# Shaping a minibinder for a DUF4142 protein

Our target was a DUF4142 domain-containing protein from Flavobacteriales. Its site was almost entirely helical, with nonpolar patches set among charged side chains, and the binder facing it had 78 residues in four helices.

Here is the target: MKNIFTIIVMFAAITFNAQTDKEYFELIKKTAKVEAKQYVYTGLNLNNAELIAFDPVFDQYLKEEGRIMLSKIALFDAYANNASNYSDEQINNLNKNVFKYDLQRSKLNKKYYPKFVKAIGVDKATTFFFLKKYLDNQVEMAKLEFLAH

And here is the starting binder: SWESLSKKERTRIRKKYLKKFLESLEGAKESVEEEFGEDVGNLFDRIMRILDSDDDNKSELVLYFIYVFALILYIQLN

Predicted starting complex, target first:
């Protein structure tokens, strides 16, 4: 919660200094990328060698995870906004896809654990998944609030 | 300064900047629909309607979710 607030405040403060629409967009993009990683980097206390090895692995992990998260969120949002028109068959298909996406996320974590171990060792790779779980719970709370309106 | 603003004023500013950020990705909406399907496009449209509305009483959790959504899209498109 506190770090989320800081990110939003920094986001707004940085955009005040932009002089053109292009500079504004580039500052937003740069700030967003940095802040998405900041919580994890602070929690892991990586040395320079570990950071160089970890960063590209983490970038790819976020990209693959983001694909799964987008699909799942959009599926629930579509149902929430049209639930009265869903047949039993459509609801069954919704659940089948939700289970599929949950399995894909678990398989992704299994795939990336040894890659993180290679980059930053067992202790820090394990710490990453604890930190990620904390972030995931915060995002899940926010997702549920968004879906409930 | 930011600290002197009411919660409603801060929410309005957050919505403005989130809207501008997502608009910078708007040309990518069609690419997102092609890759992720119509449901993600509809989600994008619903979020833009929330940001464009006069209702500045959205909870901080809703705005945080929208920020996370914007970051995920940015990562997908870059």
């Amino acid at each position: 919660m506190k770090n989320i607030f800081t990110i939003i405040v920094m986001f707004a403060a940085i955009t005040f200094n932009a002089q053109t629409d292009k500079e504004y967009f580039e500052l937003i993009k740069k700030t967003a990328k940095v802040e998405a990683k900041q919580y994890v980097y602070t929690g892991l206390n990586l040395n320079n060698a570990e950071l160089i090895a970890f960063d590209p692995v983490f970038d790819q992990y976020l990209k693959e995870e983001g694909r799964i998260m987008l699909s799942k969120i959009a599926l629930f949002d579509a149902y929430a906004n049209n639930a009265s028109n869903y047949s039993d068959e459509q609801i069954n298909n919704l659940n089948k896809n939700v289970f599929k996406y949950d399995l894909q996320r678990s398989k992704l974590n299994k795939k990336y654990y040894p890659k993180f171990v290679k980059a930053i060792g067992v202790d820090k790779a394990t710490t990453f998944f604890f930190l990620k779980k904390y972030l995931d719970n915060q995002v899940e709370m926010a997702k549920l609030e968004f879906l409930a309106h | 300064s930011w600290e002197s603003l009411s919660k409603k004023e801060r929410t309005r500013i957050r919505k403005k900047y989130l809207k501008k950020f997502l608009e910078s990705l708007e040309g990518a909406k069609e690419s997102v629909e092609e890759e992720f399907g119509e449901d993600v496009g509809n989600l994008f449209d619903r979020i833009m309607r929330i940001l464009d509305s006069d209702d500045d009483n959205k909870s901080e959790l809703v705005l945080y979710f929208i920020y996370v959504f914007a970051l995920i899209l940015y990562i997908q498109l870059n």

Each design added mutations to the incumbent, the best binder up to that point. Plausible as they may sound, the structures and binding effects you will meet were all computed, never measured.

## Around the edges of the site

Let's begin with R46→Y + L71→V, with which the predicted association deteriorated sharply. Binder R46 had formed a salt bridge with target D77 and leaned on target F146, while binder L71 had touched target A32. Tyrosine cannot supply that charge, and valine has less reach. Either could have mattered, but the mutant could not be placed reliably, so the starting binder stayed.

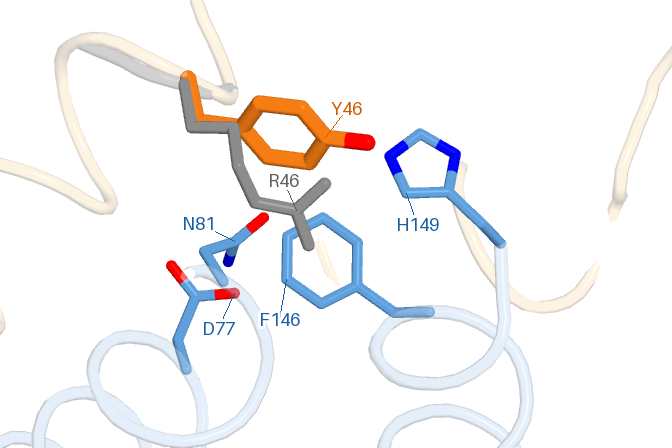
R46→Y laid onto the earlier pose, with the old side chain gray, the new one orange, and target residues, including D77 and F146, blue. In every panel, a dashed line is a polar contact in that particular model; the text follows the consensus of the predictions, so the two can differ.

The G27→K + Y74→L form was predicted to grip about as tightly as the incumbent, and was not kept. Binder position 27 made no lasting contact either way. At 74, leucine retained target K29 and added K33, which suggests that the hydrocarbon stems of these lysines did not need an aromatic partner.

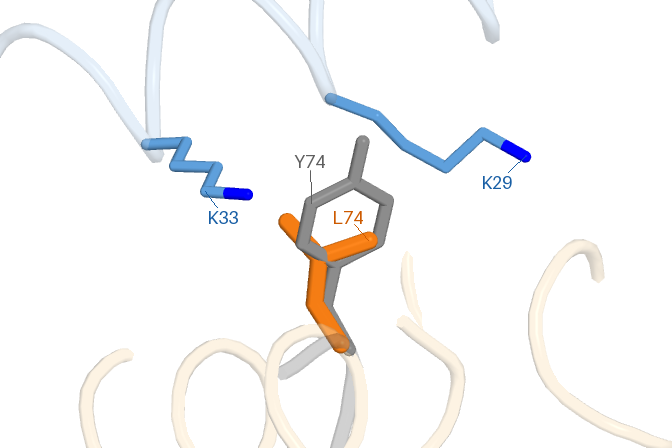
Y74→L beside target K29 and K33.

## Helix 4 and the two ends of the target

What E60→L + Y64→H produced was weaker predicted binding. Binder E60 had rested against target F5, and binder Y64 had spanned target I4, V139 and A142. Smaller, more polar histidine might cover that nonpolar patch poorly, though no dependable structure emerged to check the idea.

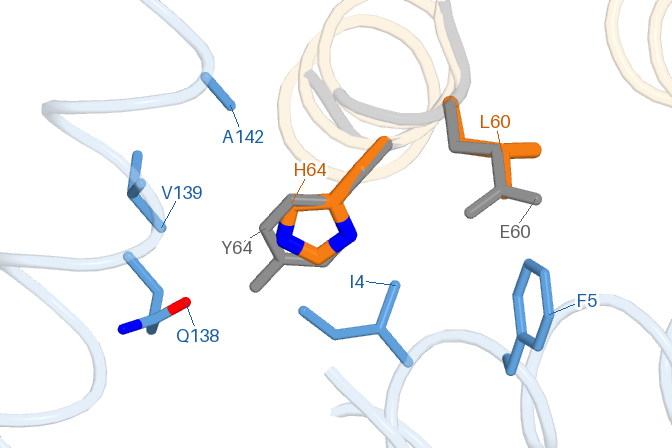
E60→L + Y64→H laid onto the earlier pose, near target I4, F5, V139 and A142.

With L61→F + I75→Q, the modelled association weakened. The binder shifted: its F61 kept target E145 but lost A142, and its Q75 kept target L62 but lost K63. Perhaps the ring was too bulky, or glutamine too polar, to sit as the old residues had.

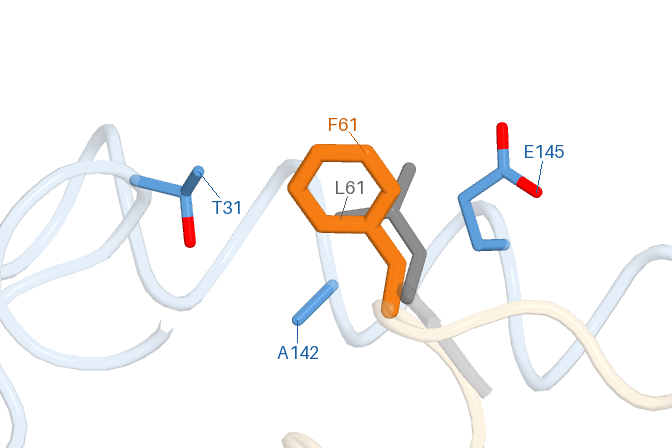
L61→F near target A142 and E145, with the old binder laid onto the new pose.

The W2→I + F65→Y form was expected to hold the target less tightly. Binder residue 2 moved from target A12 to F16. At binder position 65, tyrosine kept target A142, K143 and F146 but gave up I73. A hydroxyl may be costly in that largely nonpolar niche, although the two mutations were not separated.

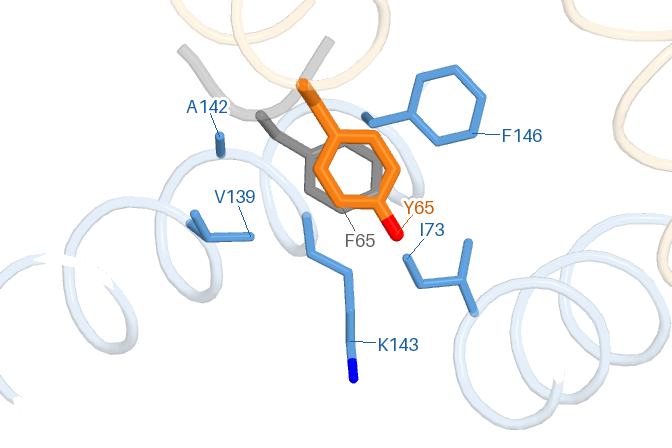
F65→Y among target I73, A142, K143 and F146.

## Helix 1 and its neighbouring loops

W2→I + L18→F gave weaker computed binding. In place of tryptophan's contact with target A12, isoleucine only grazed target V9, A13 and F16. Binder residue 18 lost its faint touch on target F11. Both designs containing W2→I had now fallen behind, hinting that the large ring was useful, but each carried another mutation.

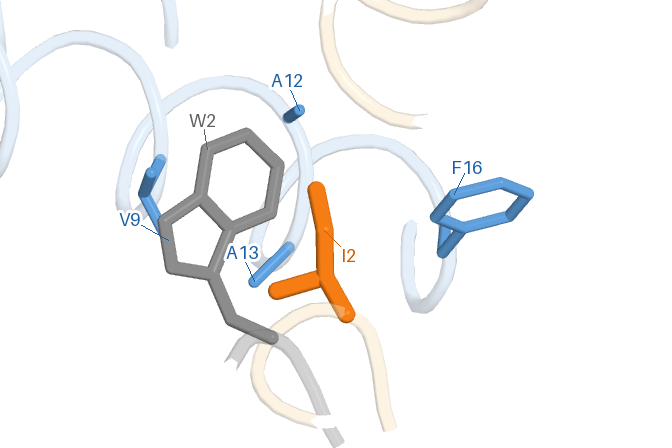
W2→I near target V9, A12, A13 and F16.

With I13→M + Y17→W, the predicted association roughly held. Binder residue 13 had no steady partner before or after, while binder residue 17 exchanged target F11, T15 and Y24 for I28. That surface apparently tolerated either aromatic ring, and the incumbent remained.

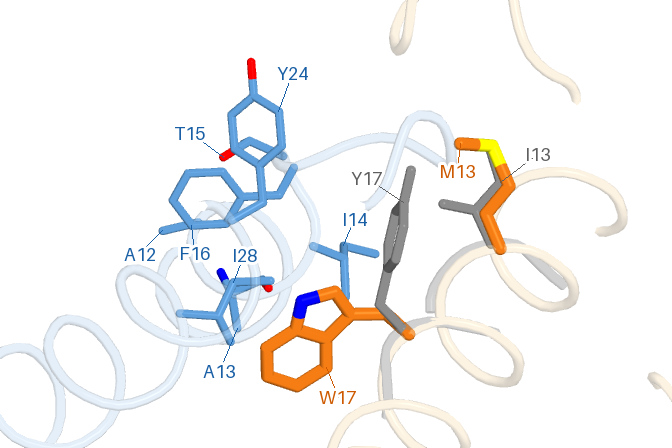
I13→M + Y17→W with target T15, Y24, I28 and their neighbours.

The G27→Q + A28→N form gripped about as tightly in the prediction, and was also set aside. Neither binder position engaged the target steadily, before or after, which probably explains why larger polar side chains made little difference.

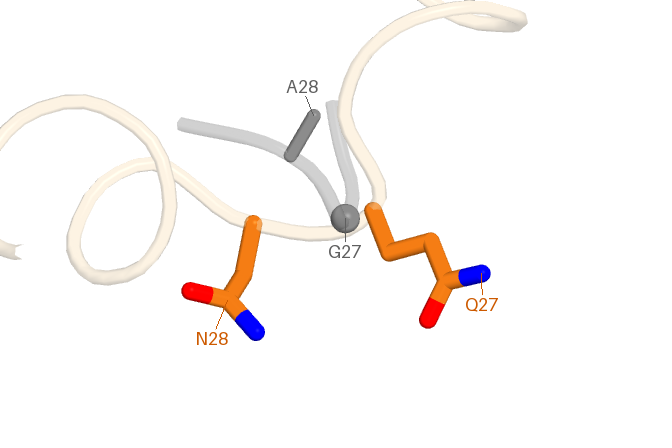
G27→Q + A28→N, with the old binder laid onto the new pose and no target residue near enough to draw.

## Along the length of helix 4

What L61→S + Y74→L produced was tighter predicted binding, and this design became the incumbent. Binder S61 kept leucine's contacts with target A142 and E145 and added a hydrogen bond to E145, a natural pairing for a small hydroxyl group beside an acid. Binder L74 again reached target K29 and K33. Because Y74→L had appeared in a neutral pair, serine seems the likelier contributor, though it was never tested alone. Both mutations were carried forward.

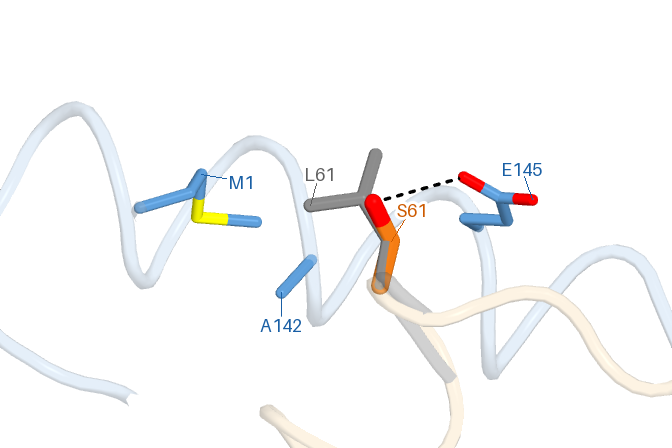
L61→S beside target M1, A142 and E145.

With F65→D + Y67→Q, the computed association fell far below that of the new incumbent. Binder F65 had nestled among target I73, A142, K143 and F146, and binder Y67 had covered target I7 and I8. No trustworthy arrangement was found afterwards. Removing both rings and putting a charge in a greasy niche would plausibly do that.

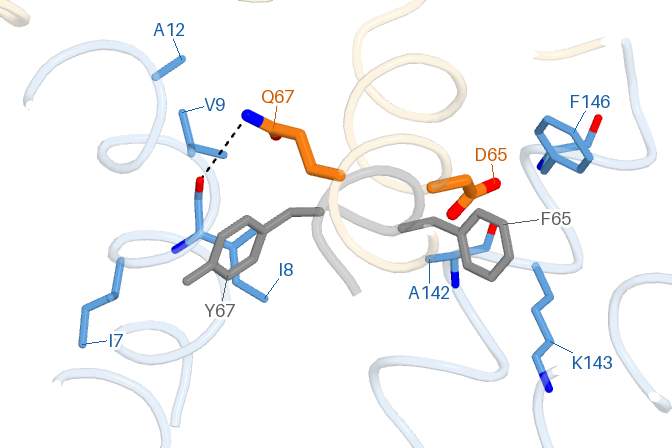
F65→D + Y67→Q with target I7, I8, A142, K143 and F146.

## The target's aromatic patches

The K20→W + S24→W form was predicted to grip far less tightly. Binder residue 20 kept target F25 and traded Y24 for F16, while binder residue 24 still met target F25 and K29. Those local contacts hardly explain so large a drop. The added bulk may have disturbed the wider fit, since binder R46 lost a hydrogen bond to the backbone of target H149.

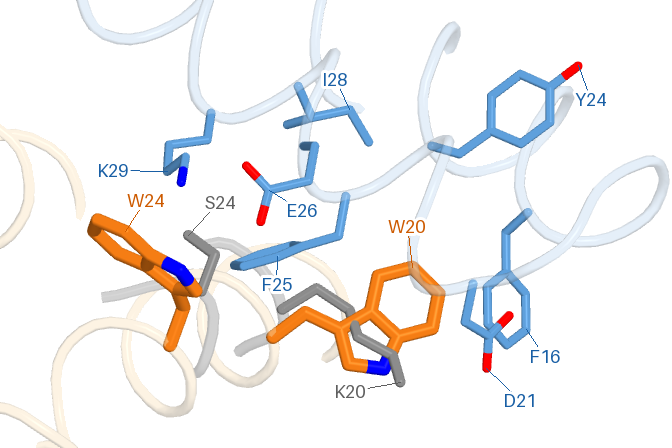
K20→W + S24→W facing target F16, Y24, F25 and K29.

V40→H + F65→I yielded much weaker modelled binding. Binder V40 had sat against little A74 on the target, where histidine could be awkward. Isoleucine left binder position 65 nonpolar but lacked the broad ring that had reached from target I73 to F146. With no reliable placement of the mutant, both explanations stayed open.

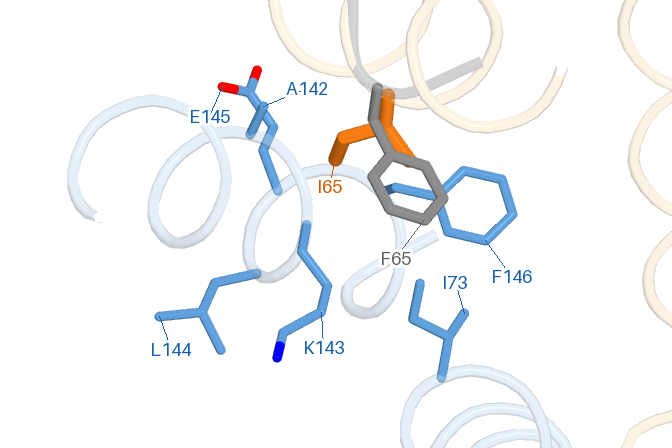
F65→I laid onto the earlier pose, among target I73, A142, K143 and F146.

With I47→F + Y67→W, the association was predicted to deteriorate. Binder residue 47 still touched target F146, and binder residue 67 kept target I8 while swapping I7 for F5. Meanwhile, binder V40 lost target A74 and binder L43 lost target I73, so the larger rings may have nudged helix 3 out of position.

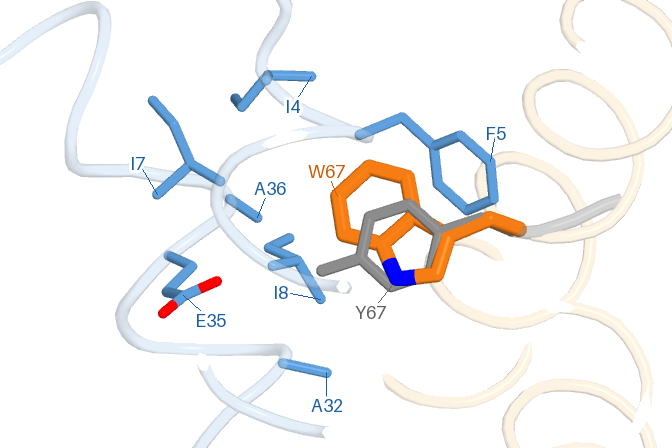
Y67→W near target F5, I7, I8 and E35.

The E35→Y + Y64→F form had a far looser computed grip. Binder E35 had made a salt bridge with target R67, which tyrosine cannot reproduce. Binder Y64, which had lain against target I4, V139 and A142, lost only its hydroxyl. The missing charge is a tempting explanation, but the mutations came together and the resulting pose was uncertain.

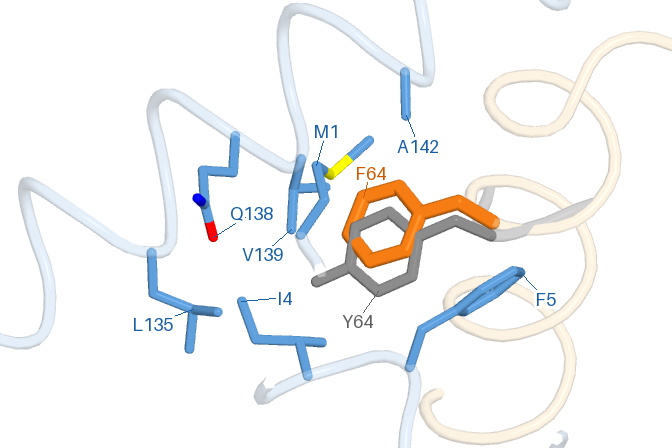
Y64→F laid onto the earlier pose, near target I4, Q138, V139 and A142.

## The C-terminal half of helix 4

What R14→K + I72→Q produced was essentially unaltered predicted binding, so the incumbent stayed. Binder residue 14 remained positive, keeping target F5 and exchanging I8 for V9. Binder Q72 met target G66, M69 and L70 just as isoleucine had, perhaps using its methylene groups as a substitute surface.

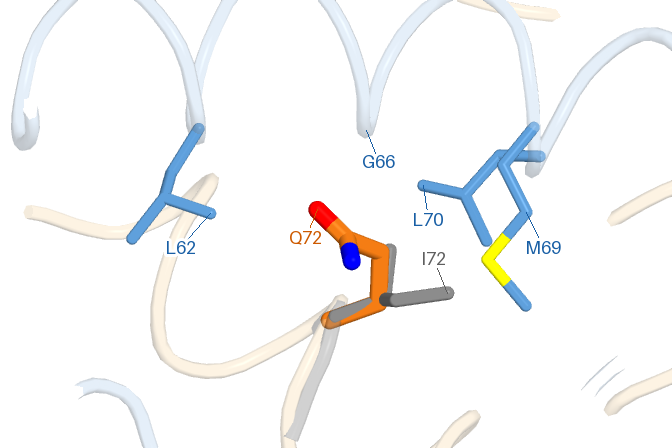
I72→Q against target G66, M69 and L70.

With S61→Q + L74→Y, the modelled association declined. Binder Q61 still touched target A142 and E145, but the hydrogen bond was gone. The restored binder Y74 held target K33 and missed K29. Being polar may not suffice at 61, where serine's short reach could matter, though either mutation might have contributed.

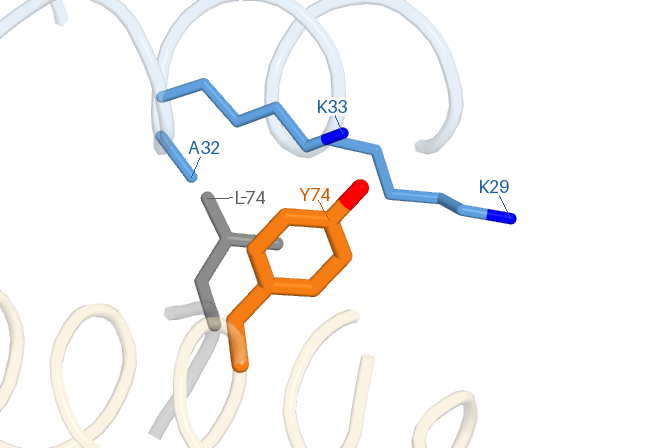
L74→Y beside target K29, A32 and K33.

The I13→F + L71→R form was predicted to grip more tightly, and took over as incumbent. Binder residue 13 moved from target F11 to A13. Binder R71 kept target A36, gave up A32 and formed a salt bridge with target E35. Arginine plausibly suited this spot by laying its stem over alanine while its tip reached the acid. Binder R14 also gained a hydrogen bond to target T6, and the credit belongs to the two mutations jointly.

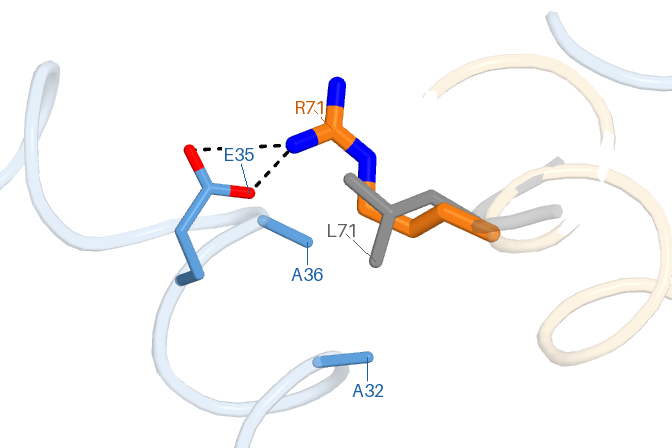
L71→R near target A32, E35 and A36.

## The whole interface

That design was the best overall, carrying I13→F + L61→S + L71→R + Y74→L. It was predicted to bind far better than the starting binder, with a confidently modelled interface.

Here is its sequence: SWESLSKKERTRFRKKYLKKFLESLEGAKESVEEEFGEDVGNLFDRIMRILDSDDDNKSESVLYFIYVFARILLIQLN

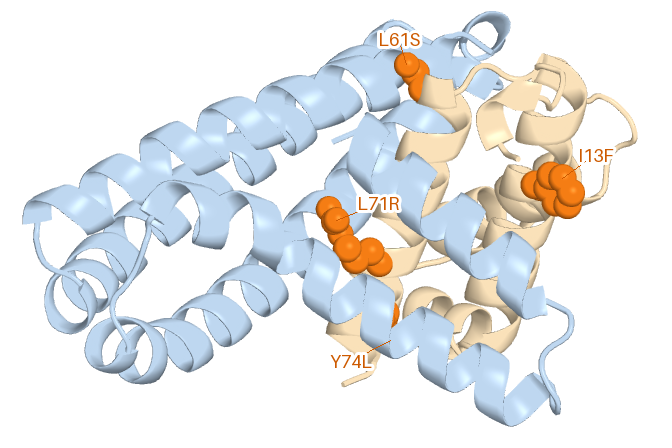
The final complex, with the target pale blue, the binder pale orange, and side chains that differ from the start as orange spheres.

So what does this target want? The predictions favored a nonpolar core built from binder helices 3 and 4. Binder L43, I47, I50, V62 and F65 gathered around target F146, while binder F69 and I72 covered target L70. Phenylalanine at binder position 65 and tyrosines at 64 and 67 looked worth keeping: every design replacing one did worse, though always alongside a second mutation.

Around that core, the predictions favored matched polar partners: binder E35 for target R67, binder R46 for target D77, binder R71 for target E35, and a short hydrogen-bonding side chain, binder S61, for target E145. Binder F13 and L74 arrived in improving pairs, without evidence that either helped alone, and binder positions 14, 17, 27, 28 and 72 tolerated the changes tried.

The designs they disfavored removed a salt bridge, made core rings more polar, replaced binder W2 with isoleucine, or added bulk at binder positions 20 and 24, 47 and 67, or 61. If you design against this surface, the predictions favor preserving the fitted aromatic core and giving the nearby charges partners of suitable length.